A stretch of protein rich in proline, serine and alanine offers a binder little to grip except shallow nonpolar surfaces and exposed backbone. The site on this ThiS family protein from Pelotomaculum combined such a stretch, near the N terminus, with neighbouring strand, loop and helix surfaces where hydrophobic and charged groups lay side by side. The binder was a nanobody (VHH).

Target: MGSEPASPITVKFKSYVTPSEHVEGFESGKEFPLKLRAAITLEELVQQLFSKNRNHIGFKVVNGKVVKDKVLSDGDLIEIYRLMGGG

Starting nanobody: QVQLVESGGGSVQAGGSLRLSCAASGSTYSILYMAWFRQAPGKGREGVAVIGGGTTYADAVKGRFTISQDNAKNTLYLQMNSLKPEDTAMYYCAATTSDDPGGRWYDPGNWDYWGQGTQVTVSS

Co-folded model of the target and the binder:
Amino acid sequence: MGSEPASPITVKFKSYVTPSEHVEGFESGKEFPLKLRAAITLEELVQQLFSKNRNHIGFKVVNGKVVKDKVLSDGDLIEIYRLMGGG
Amino acid sequence: QVQLVESGGGSVQAGGSLRLSCAASGSTYSILYMAWFRQAPGKGREGVAVIGGGTTYADAVKGRFTISQDNAKNTLYLQMNSLKPEDTAMYYCAATTSDDPGGRWYDPGNWDYWGQGTQVTVSS
Repeated sequence: MGSEPASPITVKFKSYVTPSEHVEGFESGKEFPLKLRAAITLEELVQQLFSKNRNHIGFKVVNGKVVKDKVLSDGDLIEIYRLMGGG
Repeated sequence: QVQLVESGGGSVQAGGSLRLSCAASGSTYSILYMAWFRQAPGKGREGVAVIGGGTTYADAVKGRFTISQDNAKNTLYLQMNSLKPEDTAMYYCAATTSDDPGGRWYDPGNWDYWGQGTQVTVSS
């Protein structure tokens, strides 16, 4: 038995790596709101945004914490950093 | 821009099963909800099932059809069991990127993107 579909979420997204997909509102290093489906994970989002350049990502931060993955919640702050910046 | 391509349609005898697939490509991060619709000859396009964190089904298919998705592969599925001749129709995959279709998910006008359809034929 299925449940009613959940509402979309809005996250705060900032990335120093340019997505390989076109993303309206994106500017490198600038935070902007991004509307996403309910229950999307960070790894799913990264795969969908950076499909051709995921290997340029150094690390990912959600709400100030470096993570490998997370089921994203409304209001989450997401930051994507370049691999080379890890020096 | 999102593109949707259905597959898995075919002919089957009543009581049989089929599994439909819908491959999504393009700006898939922007997809908020996905659904299956169907259209029988001479009839309007009607909602079958919707998924977006949860699921809802048309009464006619509850307990027989299951909508699911594999987000890593950007693929939507419809498992159709206990098929009846009345299930004969062209089946369409749909997606919305703008807003929640709400309680009117079954209305084709609330969906932004559509596939070309895949034919399902159920014989006695």

All structures and binding effects were predicted by evaluating modelled interfaces, and none was measured. Numbering is sequential along each chain, not by an antibody scheme. Residues belong to the nanobody unless identified as the target's.

## Round 1

L32S+Y33R+D99Y ranked far below the starting design, which remained the running best. In CDR1, L32 had packed against target P8, K35 and L36, while Y33 lay against target P5 and P8 and hydrogen-bonded to the target A6 backbone. D99 in CDR3 had formed a salt bridge with target K35. The variant had no reliable pose, plausibly because polar side chains replaced nonpolar packing.

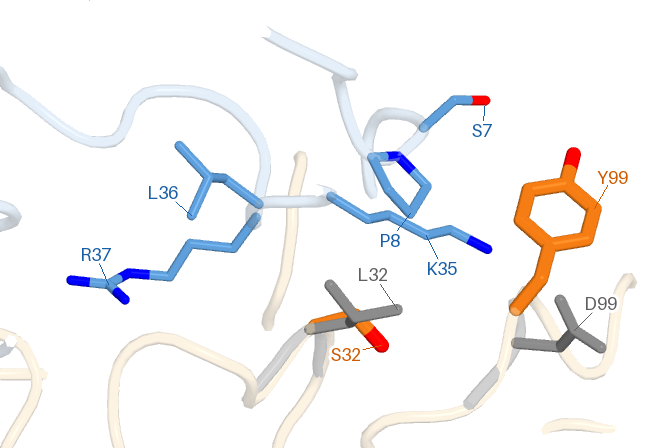
D99Y and L32S near target P8, K35 and L36, overlaid on the earlier pose, with old side chains gray, new ones orange and target residues blue. Only one of the repeated predictions is pictured each time, with dashes for its possible hydrogen bonds; the text counts only contacts that most of the models share.

## Round 2

T28Y+I31L+G53E produced a large predicted loss and was dropped. Contacts had been faint: T28 with target R37 and Q48, I31 with target R37, and G53 in CDR2 with target A6 and A38. The variant could not be placed confidently. Replacing glycine may have crowded CDR2, but the contacts did not establish a cause.

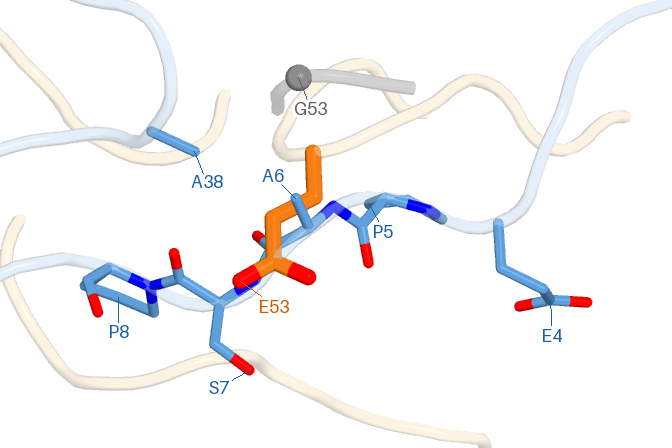
G53E near target A6 and A38, overlaid on the earlier pose.

## Round 3

G54K+T55R+D99W ranked lower and was discarded. G54 had grazed target S3 through A6, whereas K54 only brushed target E4. The backbone hydrogen bond from position 55 to target S3 and the salt bridge from position 99 disappeared, as did bonds from G52 to target A6 and framework A72 to target Q47. CDR2 appeared to have lost its close backbone pairing.

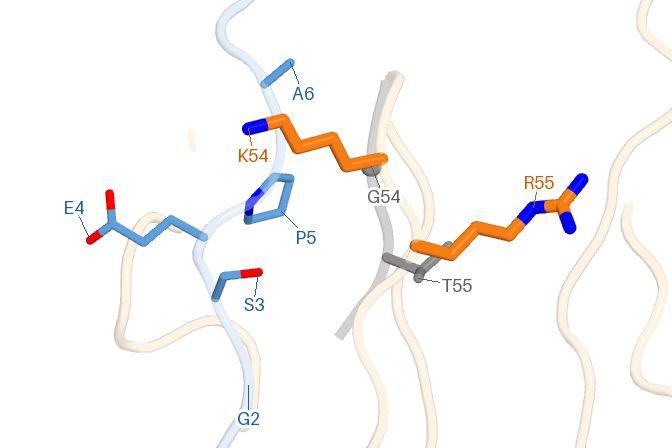
G54K and T55R beside target G2 through A6.

## Round 4

With V50F+T55Q+D99Y, predicted binding was weaker, and the running best stood. F50 in CDR2 packed on target P5 as valine had, but Q55 lost the backbone bond to target S3, and Y99 found nothing steady to replace the salt bridge. Framework bonds from A72 and N74 to target Q47 and Q48 also vanished.

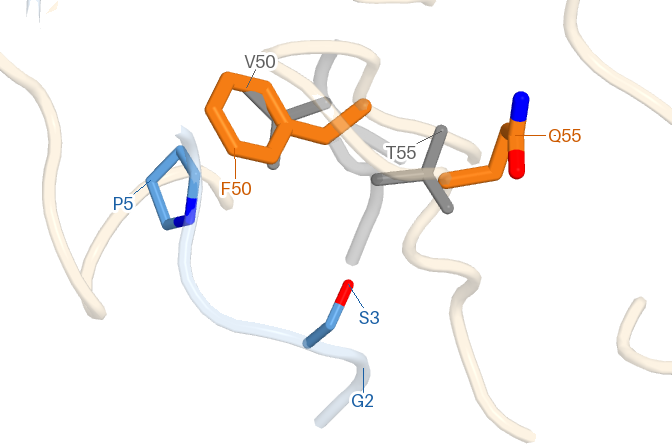
T55Q and V50F with target S3 and P5.

## Round 5

Y29D+G54E+D100N ranked much lower and was set aside. Y29 in CDR1 had packed against target V23, L34 and L49 and hydrogen-bonded to the target H22 backbone, while D100 had only skimmed target S7. No dependable pose emerged. A short, charged aspartate would suit that hydrophobic patch poorly, although G54E may also have contributed.

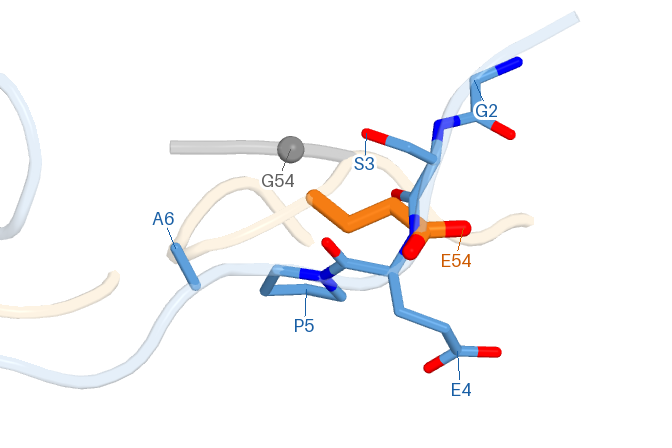
G54E beside target G2 through A6, overlaid on the earlier pose.

## Round 6

G52L+G54Y+T56F brought a large predicted loss and was not kept. G52 had paired its backbone with target A6, and G54 and T56 had rested lightly against the same segment. The variant lacked a credible pose, perhaps because bulky side chains prevented the two backbones from approaching.

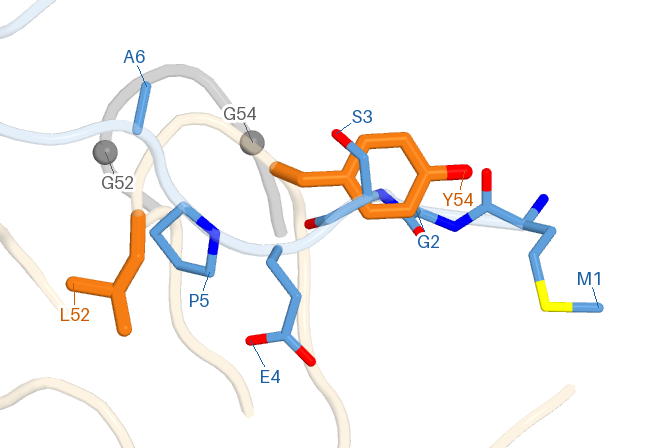
G54Y and G52L along target M1 through A6, overlaid on the earlier pose.

## Round 7

Under L32Q+Y33E+G54N, the modelled interface deteriorated sharply, leaving the running best unchanged. The pose was again uncertain. Glutamine and glutamate would be poor substitutes for leucine and an aromatic ring against target P5, P8 and L36, though the simultaneous loss of G54 prevented a firm attribution.

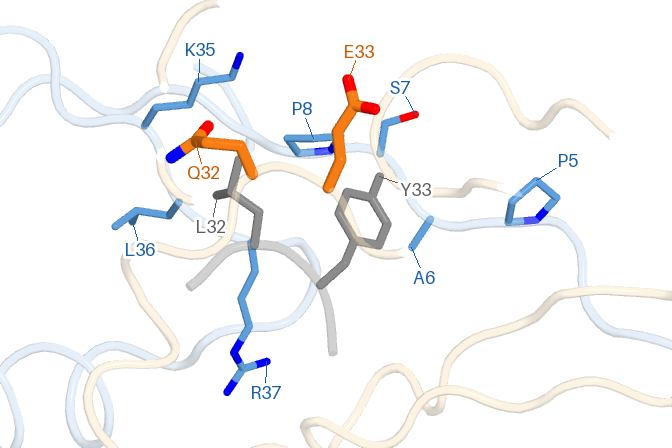
L32Q and Y33E with target P5, P8, K35 and L36.

## Round 8

Y29W+G53A+G54L ranked far lower and was dropped. No trustworthy pose was found. Tryptophan is aromatic but larger than tyrosine and lacks its hydroxyl, so it may have fitted poorly against target V23, L34 and L49. Losing both glycines could equally have distorted CDR2.

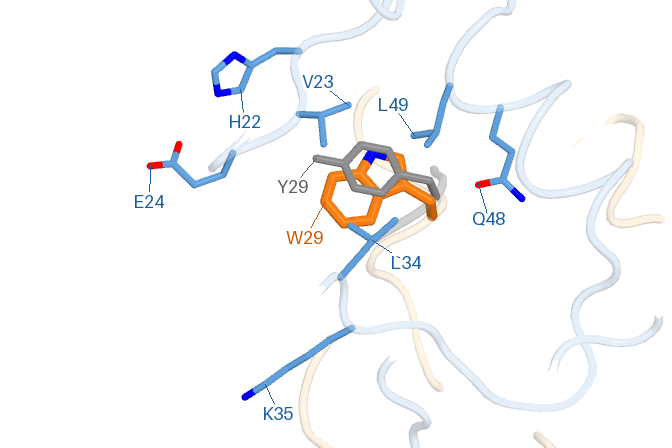
Y29W with target H22, V23, L34 and L49.

## Round 9

D99Y+D100E+G102N gave a predicted gain and became the running best. Y99 exchanged the salt bridge to target K35 for a hydrogen bond to target E4. E100 lightly touched target K35 instead of S7, and position 102, previously without steady contact, now brushed target E4. The original salt bridge was therefore dispensable in the model. D99Y had also appeared in two lower-ranked variants, so the gain could be credited only to the combination.

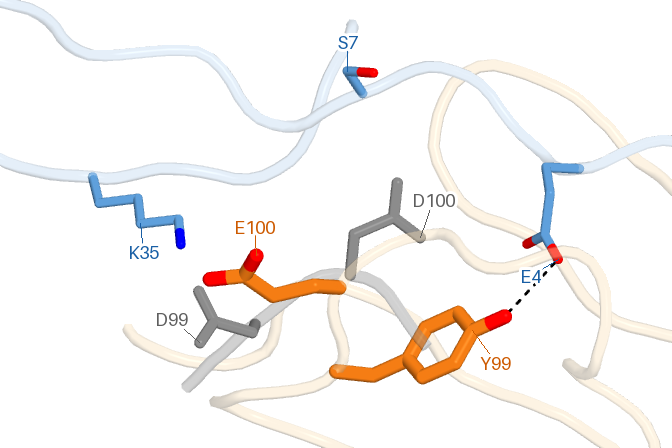
D99Y and D100E with target E4, S7 and K35.

## Round 10

For Y29R+L32Y+Y106R, predicted binding was much weaker, and the changes were discarded. The variant could not be positioned reliably. Y106 in CDR3 had made no steady contact, so suspicion fell on CDR1: arginine would bring charge to target V23, L34 and L49, and tyrosine might be too bulky beside target P8 and L36.

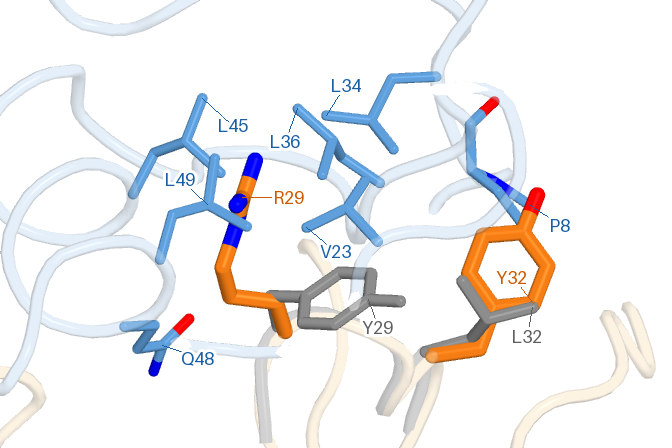
Y29R and L32Y near target P8, V23, L34, L36 and L49, overlaid on the earlier pose.

## Round 11

Y29F+Y33F+T56I ranked lower and was not retained. F29 packed on target E21, V23 and L49, no longer on L34, and F33 stayed against target P5 and P8. I56 packed on target E4 and P5 instead of S3. Hydrogen bonds to the backbone of target H22, A6 and S3 all disappeared. Each change removed a hydroxyl, suggesting that nonpolar packing alone was an incomplete substitute.

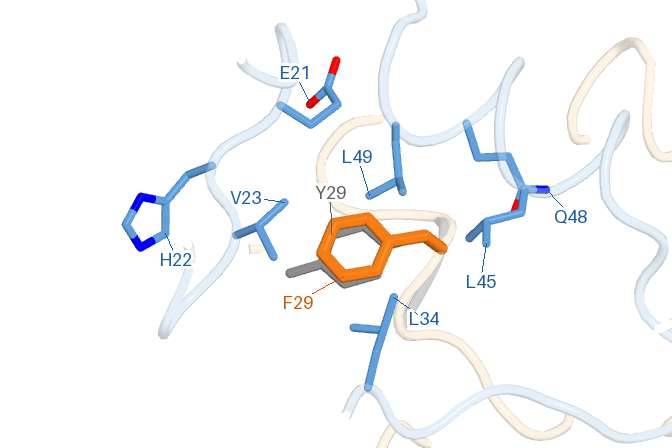
Y29F with target E21, H22, V23, L34 and L49.

## Round 12

T28I+S30R+T96S ranked higher and was carried forward. I28 in CDR1 only grazed target Q48, where threonine had grazed both R37 and Q48. Positions 30 and 96 had no steady target contact before or after, and the bond from N74 to target Q48 was lost. The contacts did not explain this gain.

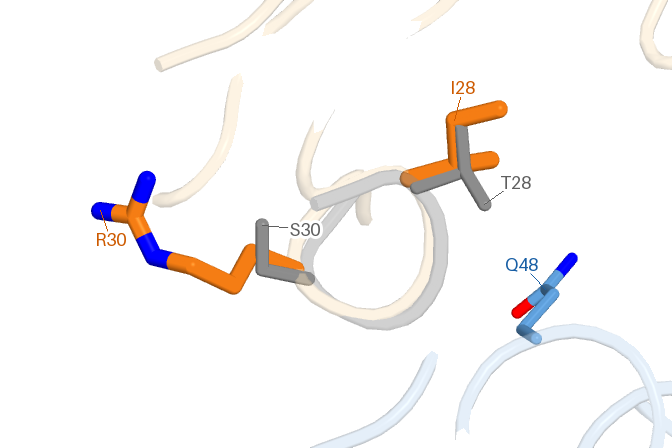
T28I and S30R with target Q48.

## Round 13

S27P+I31V+Y99Q led to a predicted loss, so the running best stayed. Proline removed the hydrogen bond from S27 to target E21, while V31 remained marginal at target R37. Q99 gave up the bond to target E4, instead packing on target P8 and bonding to target K35. Y29 gained packing on target Q48, but Y33 lost packing on target A6, E100 its salt bridge to target K35, and G103 its backbone bond to target E4. The new contacts apparently did not compensate.

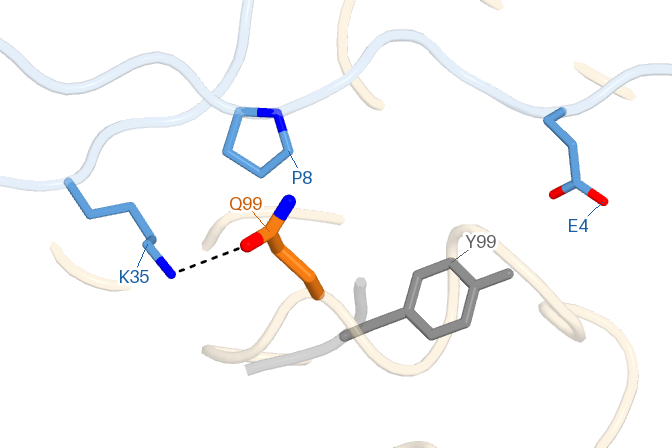
Y99Q with target E4, P8 and K35.

## Round 14

With T55R+Y106F+W111Y, the modelled interface improved, giving a new running best. R55 restored the backbone bond to target S3, which T55 had by then lost. F106 gave up packing on target M1, and position 111 remained without steady contact. T56 shifted its packing from target S3 to P5, which W105 now also met, while Y99 and G103 lost their bonds to target E4. Better enclosure of that proline may have helped. Arginine itself could not be credited, having made no such bond alongside G54K and D99W in round 3.

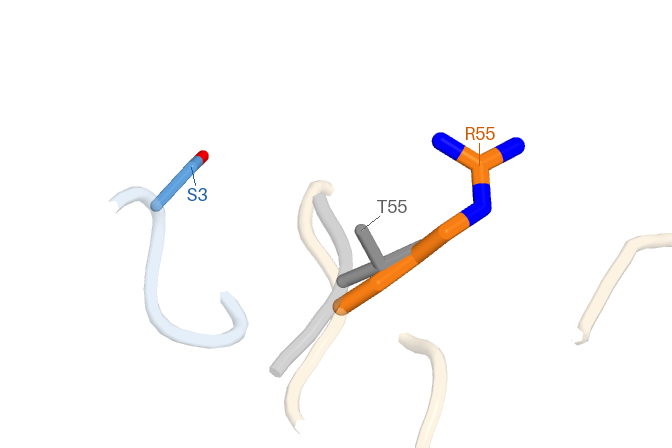
T55R with target S3.

## Round 15

G26V+I31L+L32F ranked far lower and was dropped. V26 lost a faint contact with target E21, and L31 still only brushed target R37. F32 kept leucine's partners and added target R37. Y29, however, left target H22 and V23, gaining packing on target L36 and a backbone bond to target R37, while S27 replaced I28 against target Q48. The larger ring may have displaced CDR1, though its companion changes could also have done so.

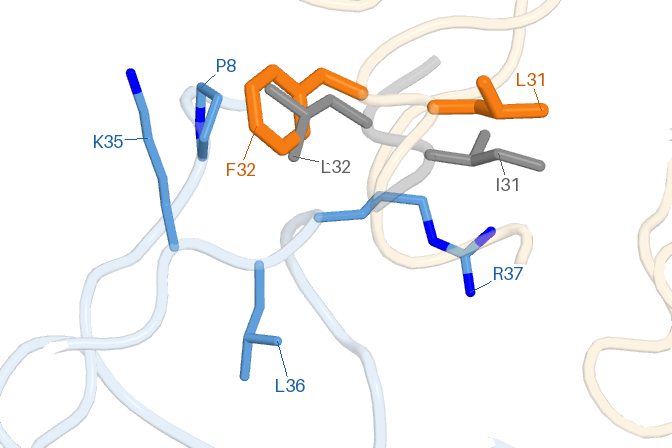
L32F and I31L with target P8, K35, L36 and R37.

## Round 16

G26K+Y29H+G53R caused a large predicted loss and was not adopted. G26 had skimmed target E21, and G53 target A6, A38 and A39. No convincing pose resulted. Smaller and more polar than tyrosine, histidine might neither cover target V23, L34 and L49 nor reach the target H22 backbone. The glycine replacements may have added strain.

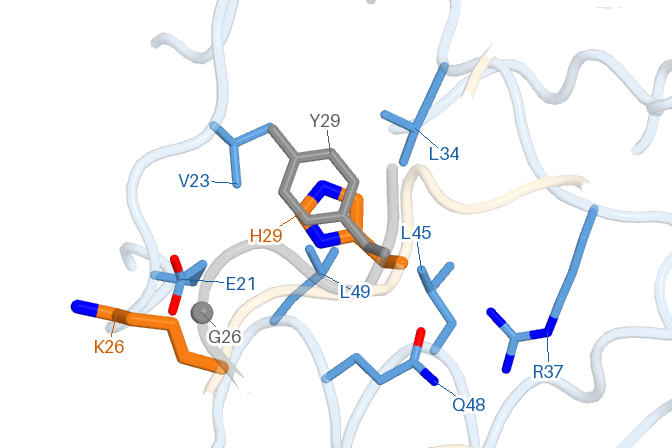
Y29H and G26K near target E21, V23, L34 and L49, overlaid on the earlier pose.

## Round 17

Predicted binding was far weaker with G26H+G54K+W105H, which was discarded. W105 in CDR3 had hydrogen-bonded to target E4 and packed on target P5, and histidine would offer less nonpolar surface there. Both glycines had lain lightly against the target. With the pose unresolved, these effects could not be separated.

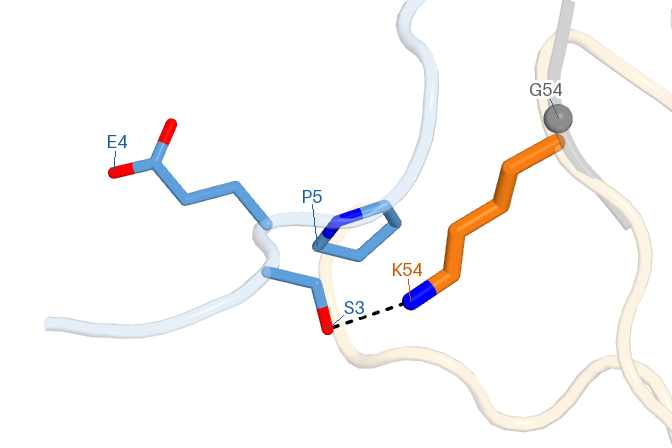
G54K with target S3, E4 and P5.

## The resulting design

The overall best came from round 14 and also carried the changes of rounds 9 and 12. It ranked far above the start, with a moderately confident predicted interface.

Final nanobody: QVQLVESGGGSVQAGGSLRLSCAASGSIYRILYMAWFRQAPGKGREGVAVIGGGRTYADAVKGRFTISQDNAKNTLYLQMNSLKPEDTAMYYCAASTSYEPNGRWFDPGNYDYWGQGTQVTVSS

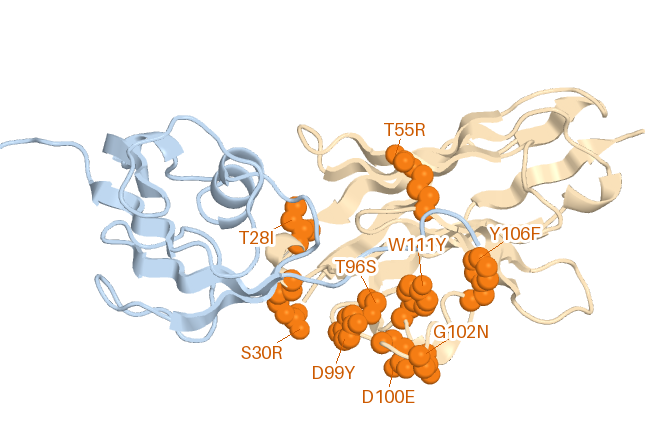
The whole final complex, with the target pale blue, the nanobody pale orange and side chains that differ from the start as orange spheres.

The predictions favored side chains that combined nonpolar packing with a hydrogen bond. Y29 covered target V23, L34 and L49 while bonding to the target H22 backbone, Y33 lay on target P5 and P8 while bonding to the target A6 backbone, and W105 met target P5 and E4. A medium-sized aliphatic residue, L32, suited target P8, K35 and L36. V50, T56 and Y99 added packing around the target prolines, and G52 and R55 paired through their backbones with target A6 and S3. At the edges, S27 and framework N71 bonded to target E21 and E44, and I28 packed on target Q48.

Every variant that replaced Y29, L32, Y33 or a glycine at 26, 52, 53 or 54 ranked lower, although no change was tested alone. The predictions thus favored keeping these residues, avoiding charge on the hydrophobic patches and bulk in the CDR2 glycine run, and varying CDR3 and the interface margins instead.